# Nanobody edits against an Actinomycetes DUF952 domain-containing protein

Target sequence: MIYHLAEPADWEQAHDSGAYDSSTRGIRLEQQGFIHACKDHDQLKRVAQTIYADKPQLLLLTMDEEKLEAAGLEVRYEPGDSRDPNSEVFPHIYGGAIPLDLIECERYQA

Starting nanobody, numbered sequentially along the chain, as is the target: QVQLVESGGGLVQAGGSLRLSCAASGSISALNAMGWYRQAPGKQRELVAAIYGDLFSFYADSVKGRFTLSRDNAKNTVYLQMNSLKPEDTAVYYCNVLPSGEYWGQGTQVTVSS

This is the structural model for those sequences.
């Protein structure tokens, strides 16, 4: 299982289009080329506390890597800072927007 | 509120390097996300690079591999190291938070001669 913190507005827009295409705060899939994810709850908590510290309402998206791969998406584990190979490694989802039927959504409990 | 001020632009030959600075009036460790944007004449302002704490970064395809972001928390400054500069990189460069607010500074001019 891999995880993604979503803002409610981005999730609502994904319901309108049928697929989720936000990568991280302020950047969409088409700019980034992939969707950022977290490998575990420790990464998820750090992202929430660092990047989204000012956002009181977040959604937790949970995805199965095997189901993503079966749907033609690719999960790559890459440094979060592409210019620093020693930076923390995160799962990145390549191949396009994620169909909503591959995503379990719930309120993020910090 | 954190105020951000750009500097370090100039005139450089193609293939050269420049380092831009984004100085913050408060601690940059309290910023959620910071980015560098650029605006060439007749074009819309575009995000070219972003830094998200010490966790991840973003680079537009046009600058990937040539530009590098870094932070110096002691100096309250984010740097954009620009290498292998091309005439297409000629623009006014701005730093701001992500997503940007209404305020934009004067920016710093980068001019790359062929």
């Amino acid at each position: 299982m891999i995880y993604h913190l979503a803002e409610p507005a981005d999730w609502e827009q994904a319901h309108d289009s049928g697929a989720y295409d936000s990568s991280t705060r302020g950047i969409r899939l088409e700019q980034q080329g992939f969707i950022h994810a977290c490998k575990d709850h420790d990464q998820l908590k750090r992202v929430a506390q660092t990047i989204y510290a000012d956002k009181p309402q977040l959604l937790l998206l949970t995805m199965d890597e095997e189901k993503l791969e079966a749907a033609g998406l690719e999960v790559r584990y890459e440094p979060g800072d592409s210019r620093d190979p020693n930076s923390e490694v995160f799962p990145h989802i390549y191949g396009g927007a994620i169909p909503l039927d591959l995503i379990e959504c719930e309120r993020y409990q910090a | 509120q954190v105020q951000l001020v750009e500097s370090g632009g100039g005139l450089v030959q193609a293939g050269g390097s420049l380092r831009l600075s984004c100085a913050a009036s408060g601690s940059i460790s309290a910023l959620n996300a910071m980015g560098w944007y650029r605006q060439a004449p007749g074009k819309q302002r575009e995000l070219v690079a972003a830094i998200y704490g010490d966790l991840f970064s973003f680079y537009a395809d046009s600058v990937k591999g040539r530009f590098t972001l870094s932070r110096d928390n002691a100096k309250n400054t984010v740097y954009l190291q620009m290498n292998s500069l091309k005439p297409e990189d000629t623009a006014v460069y701005y730093c701001n938070v992500l997503p940007s607010g209404e305020y934009w500074g004067q920016g710093t001019q980068v001019t790359v001669s062929s």

All structures and binding effects here were predicted by computation, and none was measured.

## Mutant 1: N32Y, F58L

In the binder, CDR1 residue N32 hydrogen-bonded to target D54, and CDR2 residue F58 lay against target I27, Q31 and Q32. Predicted binding was greatly reduced, and the starting sequence remained the working design. No reliable pose emerged. Leucine may have covered too little surface, or tyrosine may have crowded a polar contact.

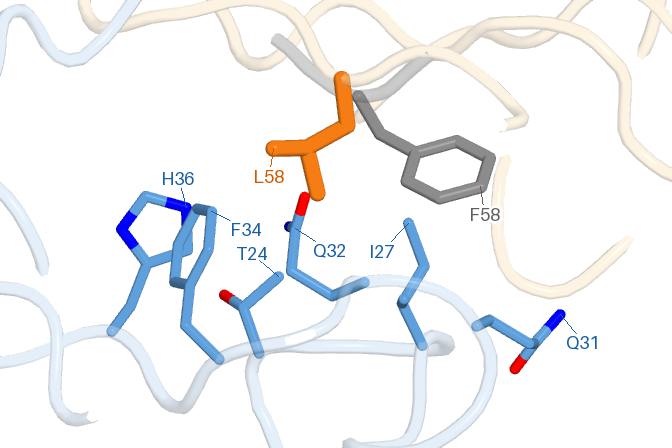
F58L overlaid on the earlier pose near target I27, Q31 and Q32, with the old side chain gray, the new one orange and target residues blue. The close-ups each come from a single predicted structure, whose polar contacts are dashed; some don't hold up in repeat predictions, and the text doesn't count them.

## Mutant 2: Y52L, Y59R

Both edits fell in CDR2. Binder Y52 touched target T24, R25, I27 and I51 and hydrogen-bonded to the R25 backbone, while Y59 rested on target R83. The pair sharply reduced predicted binding and was dropped. The complex could not be modelled confidently. Two aromatic rings were gone, and the new arginine might have repelled target R83.

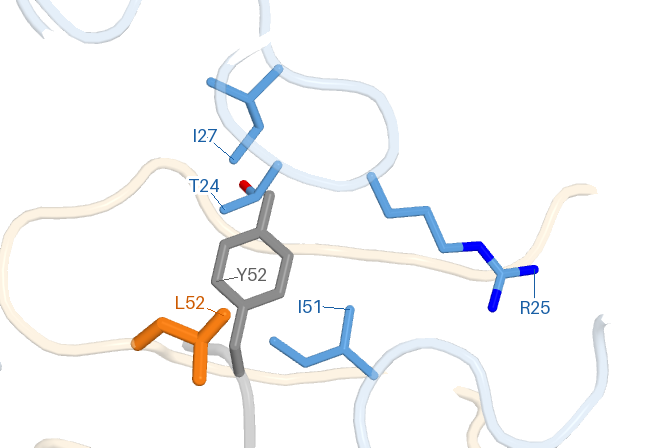
Y52L beside target T24, R25, I27 and I51.

## Mutant 3: F56W, S57T

Binder F56, in CDR2, sat among target T24, H36, V47, I51, G80 and F90. Its neighbor S57 made a backbone-to-backbone hydrogen bond with target G80 and also bonded to D81. Predicted binding was reduced, so neither edit was kept. Both added bulk, but without a dependable pose the loss could not be traced to either.

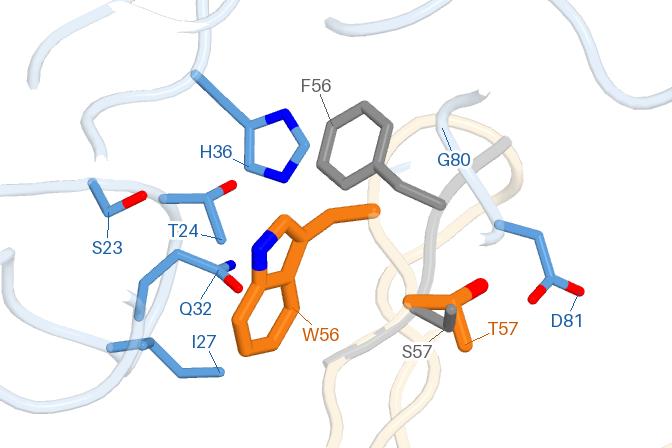
F56W and S57T overlaid on the earlier pose near target T24, H36, G80 and D81.

## Mutant 4: Y52F, L98I

Y52F removed the hydroxyl from the binder ring that met target T24, R25, I27 and I51. L98I altered a CDR3 residue touching target I27. Predicted binding improved, and this became the working design.

F52 kept the packing without the hydrogen bond to R25. I98 touched target G26 and bonded to R25 through its own backbone. New hydrogen bonds also joined binder L55 to target D81, and binder S57 to target Q32 and S82. The loops may have settled more closely, though neither edit could be credited alone.

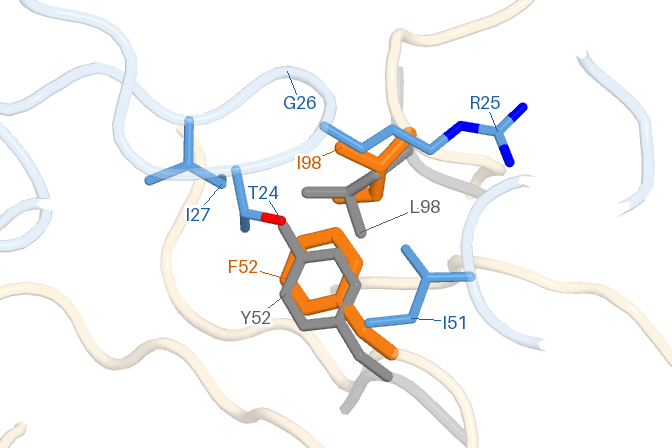
Y52F and L98I with target T24, R25, G26, I27 and I51.

## Mutant 5: D54N, L55F, F56W

Binder D54, in CDR2, had no lasting target contact. L55 touched target V47, I51 and F90 and shared a backbone hydrogen bond with D81, while F56 occupied its site between target T24, H36, V47, I51, G80 and F90. Together the edits improved predicted binding, and all were carried forward.

N54 still had no steady partner. F55 extended its packing to target R46 and T50, W56 kept the old ring's neighbors, and S57 lost its bond to target Q32. Larger rings plausibly filled this mostly nonpolar patch better, although removing a charge could also have helped. Tryptophan's acceptance here suggested that mutant 3 had suffered from S57T or from its different background.

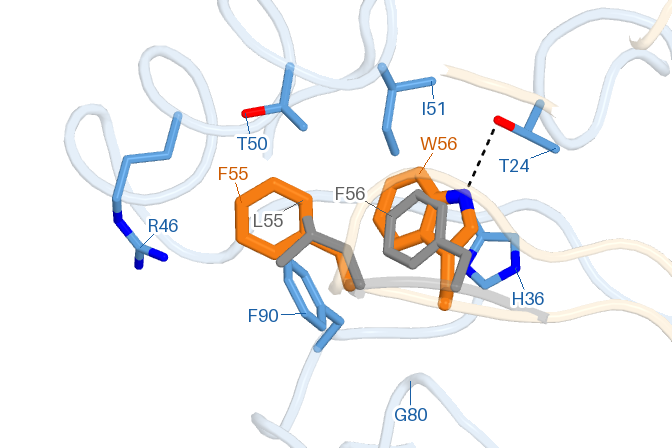
L55F and F56W among target T24, H36, R46, T50, I51 and F90.

## Mutant 6: Y59W

Binder Y59 lay against target R83. With tryptophan there, predicted binding was reduced, and tyrosine was retained. W59 still touched R83, while binder framework residue T68 stopped packing on it. The double ring may have fitted less well beside the arginine, but the contacts did not settle the cause.

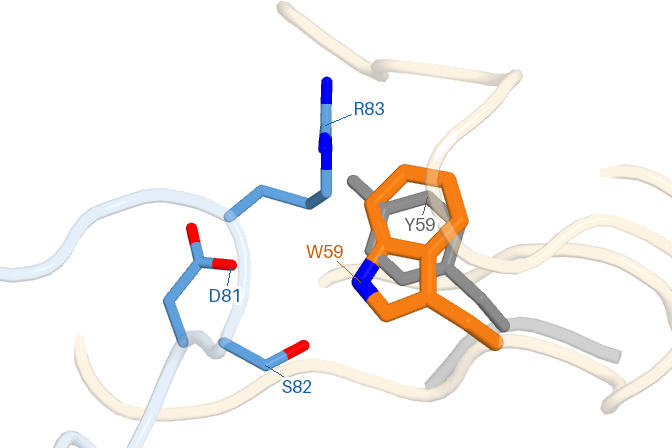
Y59W near target D81, S82 and R83.

## Mutant 7: W56F, I98P

Binder W56 filled the site around target H36 and G80, and I98 touched target G26 while bonding to R25. This combination reduced predicted binding and was set aside. F56 no longer reached G80, and P98 kept the backbone bond but lost G26. Binder F55 also lost target I51, though framework L47 regained target I27. Thinner packing in both loops was a likely cause.

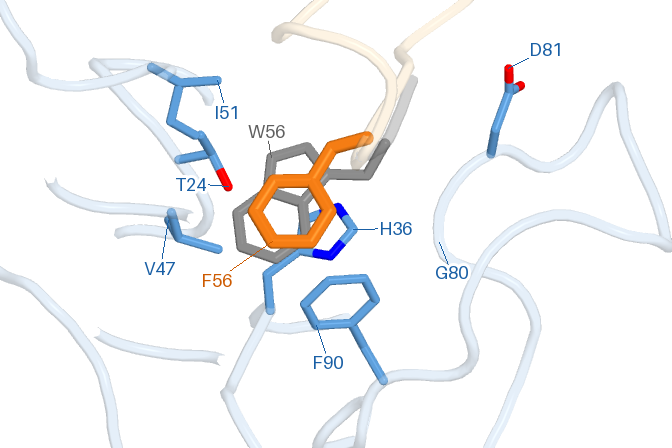
W56F among target T24, H36, V47, I51, G80 and F90.

## Mutant 8: I98W

This edit alone enlarged binder I98, which sat against target G26 with its backbone bonded to R25. Predicted binding was reduced, leaving the working design as it was. W98 packed on target R25 and I27 and bonded to the R25 backbone, and binder L47 touched I27. The G26 contact disappeared, however, suggesting that isoleucine's fit against this loop mattered more than added bulk.

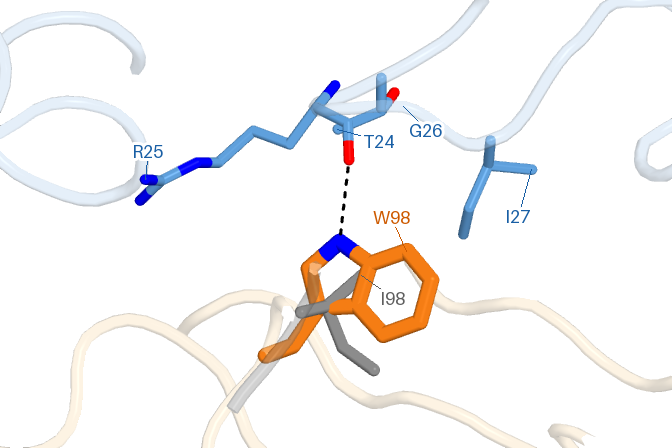
I98W beside target T24, R25, G26 and I27.

## Mutant 9: N32Y, W56L, F58N

In the working design, binder N32 touched target T50 and I51, W56 sat by target H36 and F90, and F58 covered target I27, Q31 and Q32. A large reduction in predicted binding followed, and the mutant was discarded. Its pose was unresolved. Losing two central rings probably removed much of the packing, though N32Y could have contributed.

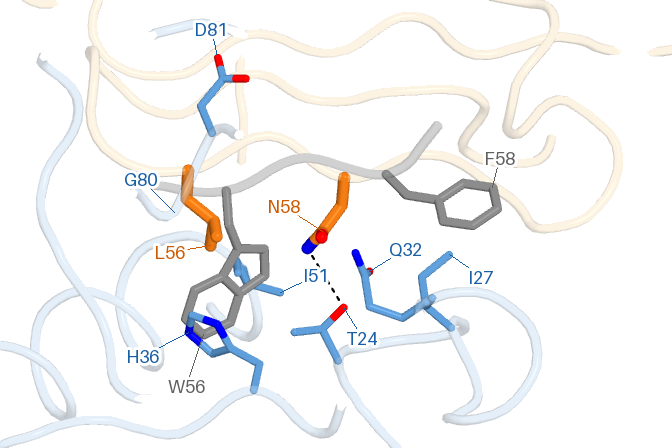
W56L and F58N near target T24, I27, Q32, H36 and I51.

## Mutant 10: A33G, F52H, S57N

Binder A33, in CDR1, touched target R25, as did F52. S57 hydrogen-bonded to target G80, D81 and S82. Predicted binding was reduced, and the edits were not adopted.

G33 had no steady contact, and H52 exchanged packing on R25 for a bond to its backbone. N57 bonded to target Q32, D81 and S82 but lost G80. The new polar contacts apparently did not make up for what was lost.

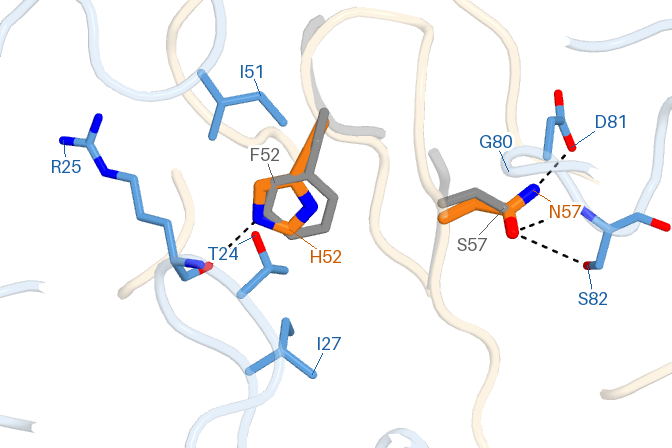
F52H and S57N with target T24, R25, I27, G80, D81 and S82.

## Mutant 11: W56T

Binder W56 contacted target T24, H36, V47, I51, G80 and F90. Threonine in its place greatly reduced predicted binding, so tryptophan stayed. T56 only grazed target T24, Q32, H36 and G80. Binder S57 gained a bond to target Q32 and P99 touched target R25, seemingly without compensating. This single edit suggested that the site needed a large side chain to fill it.

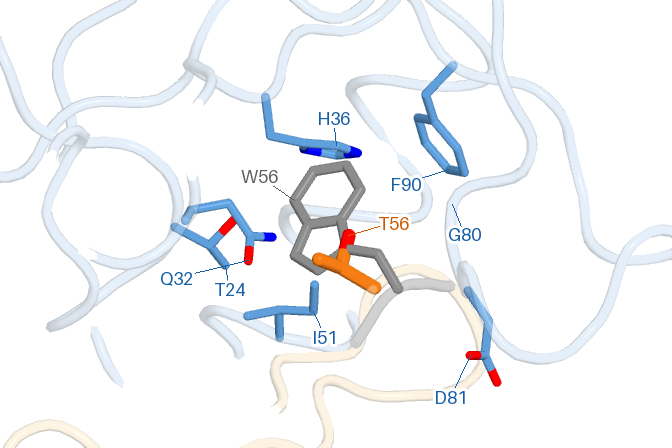
W56T among target T24, Q32, H36, I51, G80 and F90.

## Mutant 12: A33T, I98R

Binder A33 and I98 both met target R25, and I98 also touched G26. The mutant had reduced predicted binding and was not kept. T33 made no lasting contact, R98 only brushed R25, and binder F52 lost R25 too. Binder L31 and P99 picked up target T50 and D54, respectively. Crowding or charge repulsion may have loosened the hold on R25.

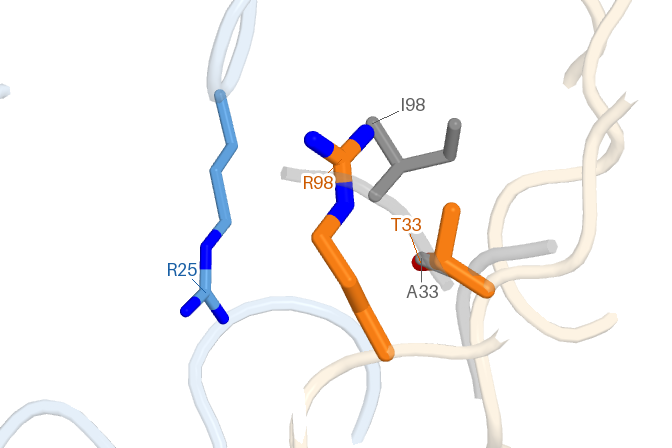
A33T and I98R near target R25, with the earlier binder overlaid on the new pose.

## Mutant 13: F55K

Binder F55 packed against target R46, V47, T50, I51 and F90. Predicted binding was greatly reduced by lysine, and F55 was retained. No trustworthy pose was obtained. A flexible, positive side chain was probably a poor match for a largely nonpolar surface bordered by arginine.

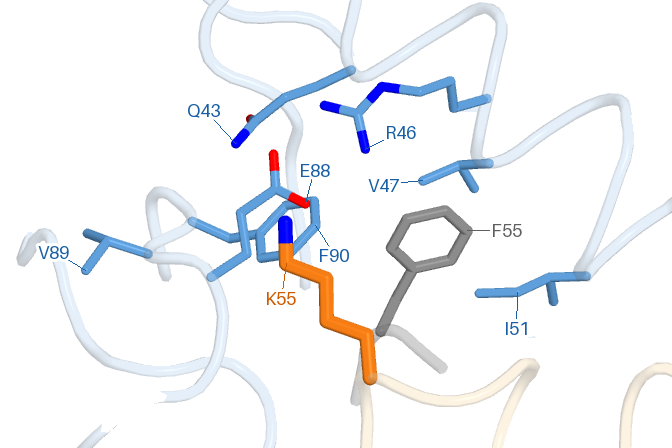
F55K overlaid on the earlier pose near target R46, V47, I51 and F90.

## Mutant 14: I98G, P99G

Binder I98 and P99, both in CDR3, rested on target G26. The double edit reduced predicted binding and was rejected. G98 kept the backbone bond to target R25, but G99 made only glancing contact with R25 and G26. Elsewhere, binder L47 touched target I27 and Y59 bonded to target R83. The glycines likely cost both packing and loop rigidity.

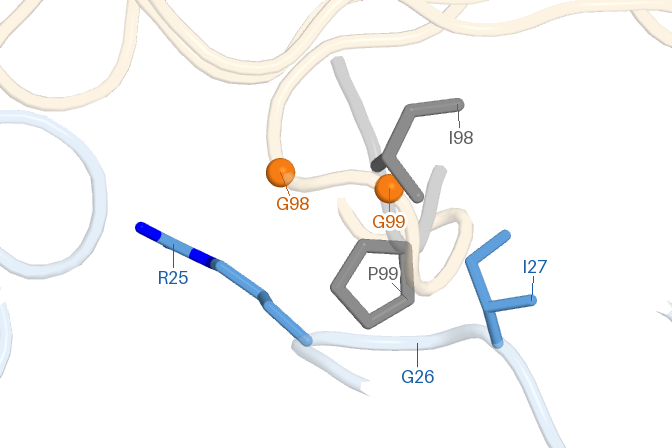
I98G and P99G beside target R25, G26 and I27.

## Mutant 15: N54E, W56R, F58Q

Binder N54 had no steady partner, whereas W56 sat by target H36 and F90 and F58 covered target I27, Q31 and Q32. Predicted binding was sharply reduced, and the working design stood. The mutant could not be placed with confidence. Charged and polar side chains probably could not replace the two rings, and the effect of N54E could not be separated.

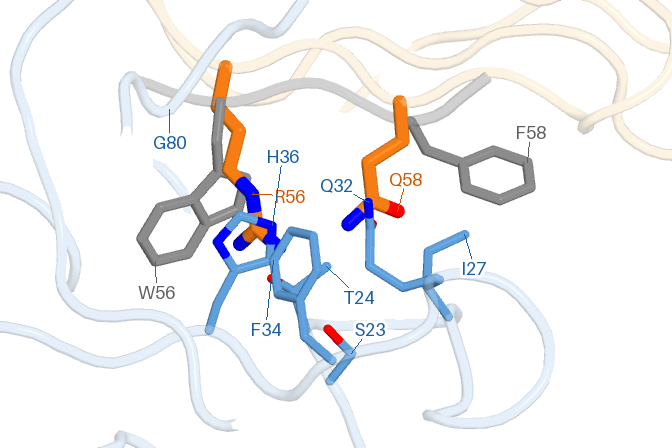
W56R and F58Q overlaid on the earlier pose near target T24, I27, Q32 and H36.

## Mutant 16: Y59F

This edit removed the hydroxyl from binder Y59, which packed on target R83. Predicted binding improved, and F59 entered the working design. The ring stayed on R83, now joined by binder I51 and S57, and S57 gained a further bond to target S82. Binder T68 lost its packing and hydrogen bond with R83. The smaller side chain may have let the arginine settle against CDR2, consistent with the poorer result for tryptophan.

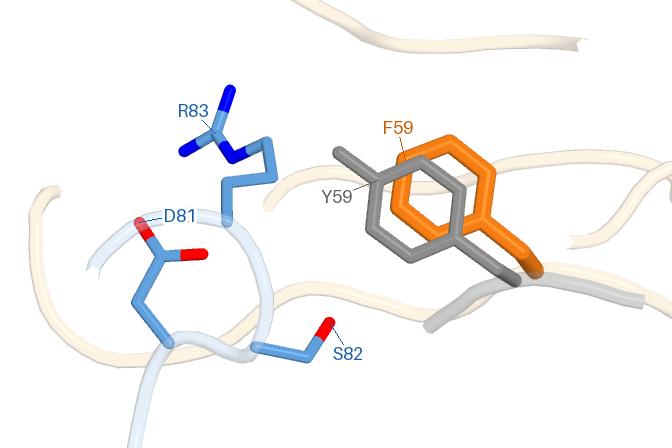
Y59F near target D81, S82 and R83.

## The final design

Mutant 16 was the best overall, carrying Y52F, D54N, L55F, F56W, Y59F and L98I. Its interface was modelled confidently, and its predicted binding was greatly improved over the start.

Final sequence: QVQLVESGGGLVQAGGSLRLSCAASGSISALNAMGWYRQAPGKQRELVAAIFGNFWSFFADSVKGRFTLSRDNAKNTVYLQMNSLKPEDTAVYYCNVIPSGEYWGQGTQVTVSS

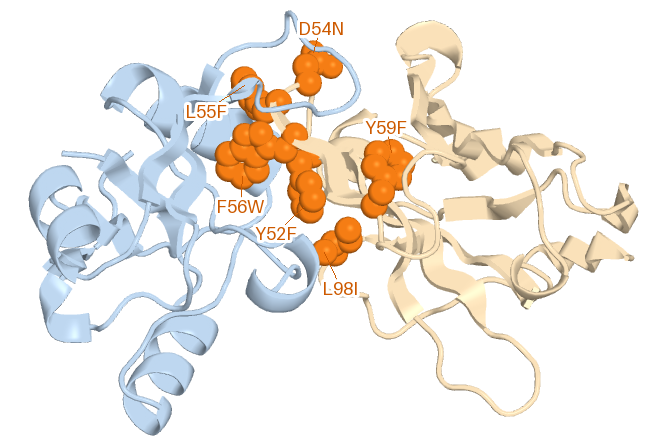
The final complex, with the target pale blue, the binder pale orange and side chains that differ from the start as orange spheres.

## What the predictions favored for this target

The predictions favored an aromatic CDR2. Binder F55 covered target R46, V47, T50, I51 and F90, while W56 filled the adjoining site by H36 and G80. Phenylalanine at binder 59 suited target R83 better than tyrosine or tryptophan. Binder F52 and F58 flanked target I27, although these positions were changed only alongside others.

Around the rings, the favored design kept a small, hydrogen-bonding S57 by target D81 and S82, a compact A33 against target R25, and nonpolar I98 and P99 against target G26.

The clearest things to avoid were lysine at binder 55, threonine at 56, and tryptophan at 59 or 98. Every combination that replaced a CDR2 ring with a nonaromatic side chain also greatly reduced predicted binding, and new hydrogen bonds did not appear to compensate for lost packing.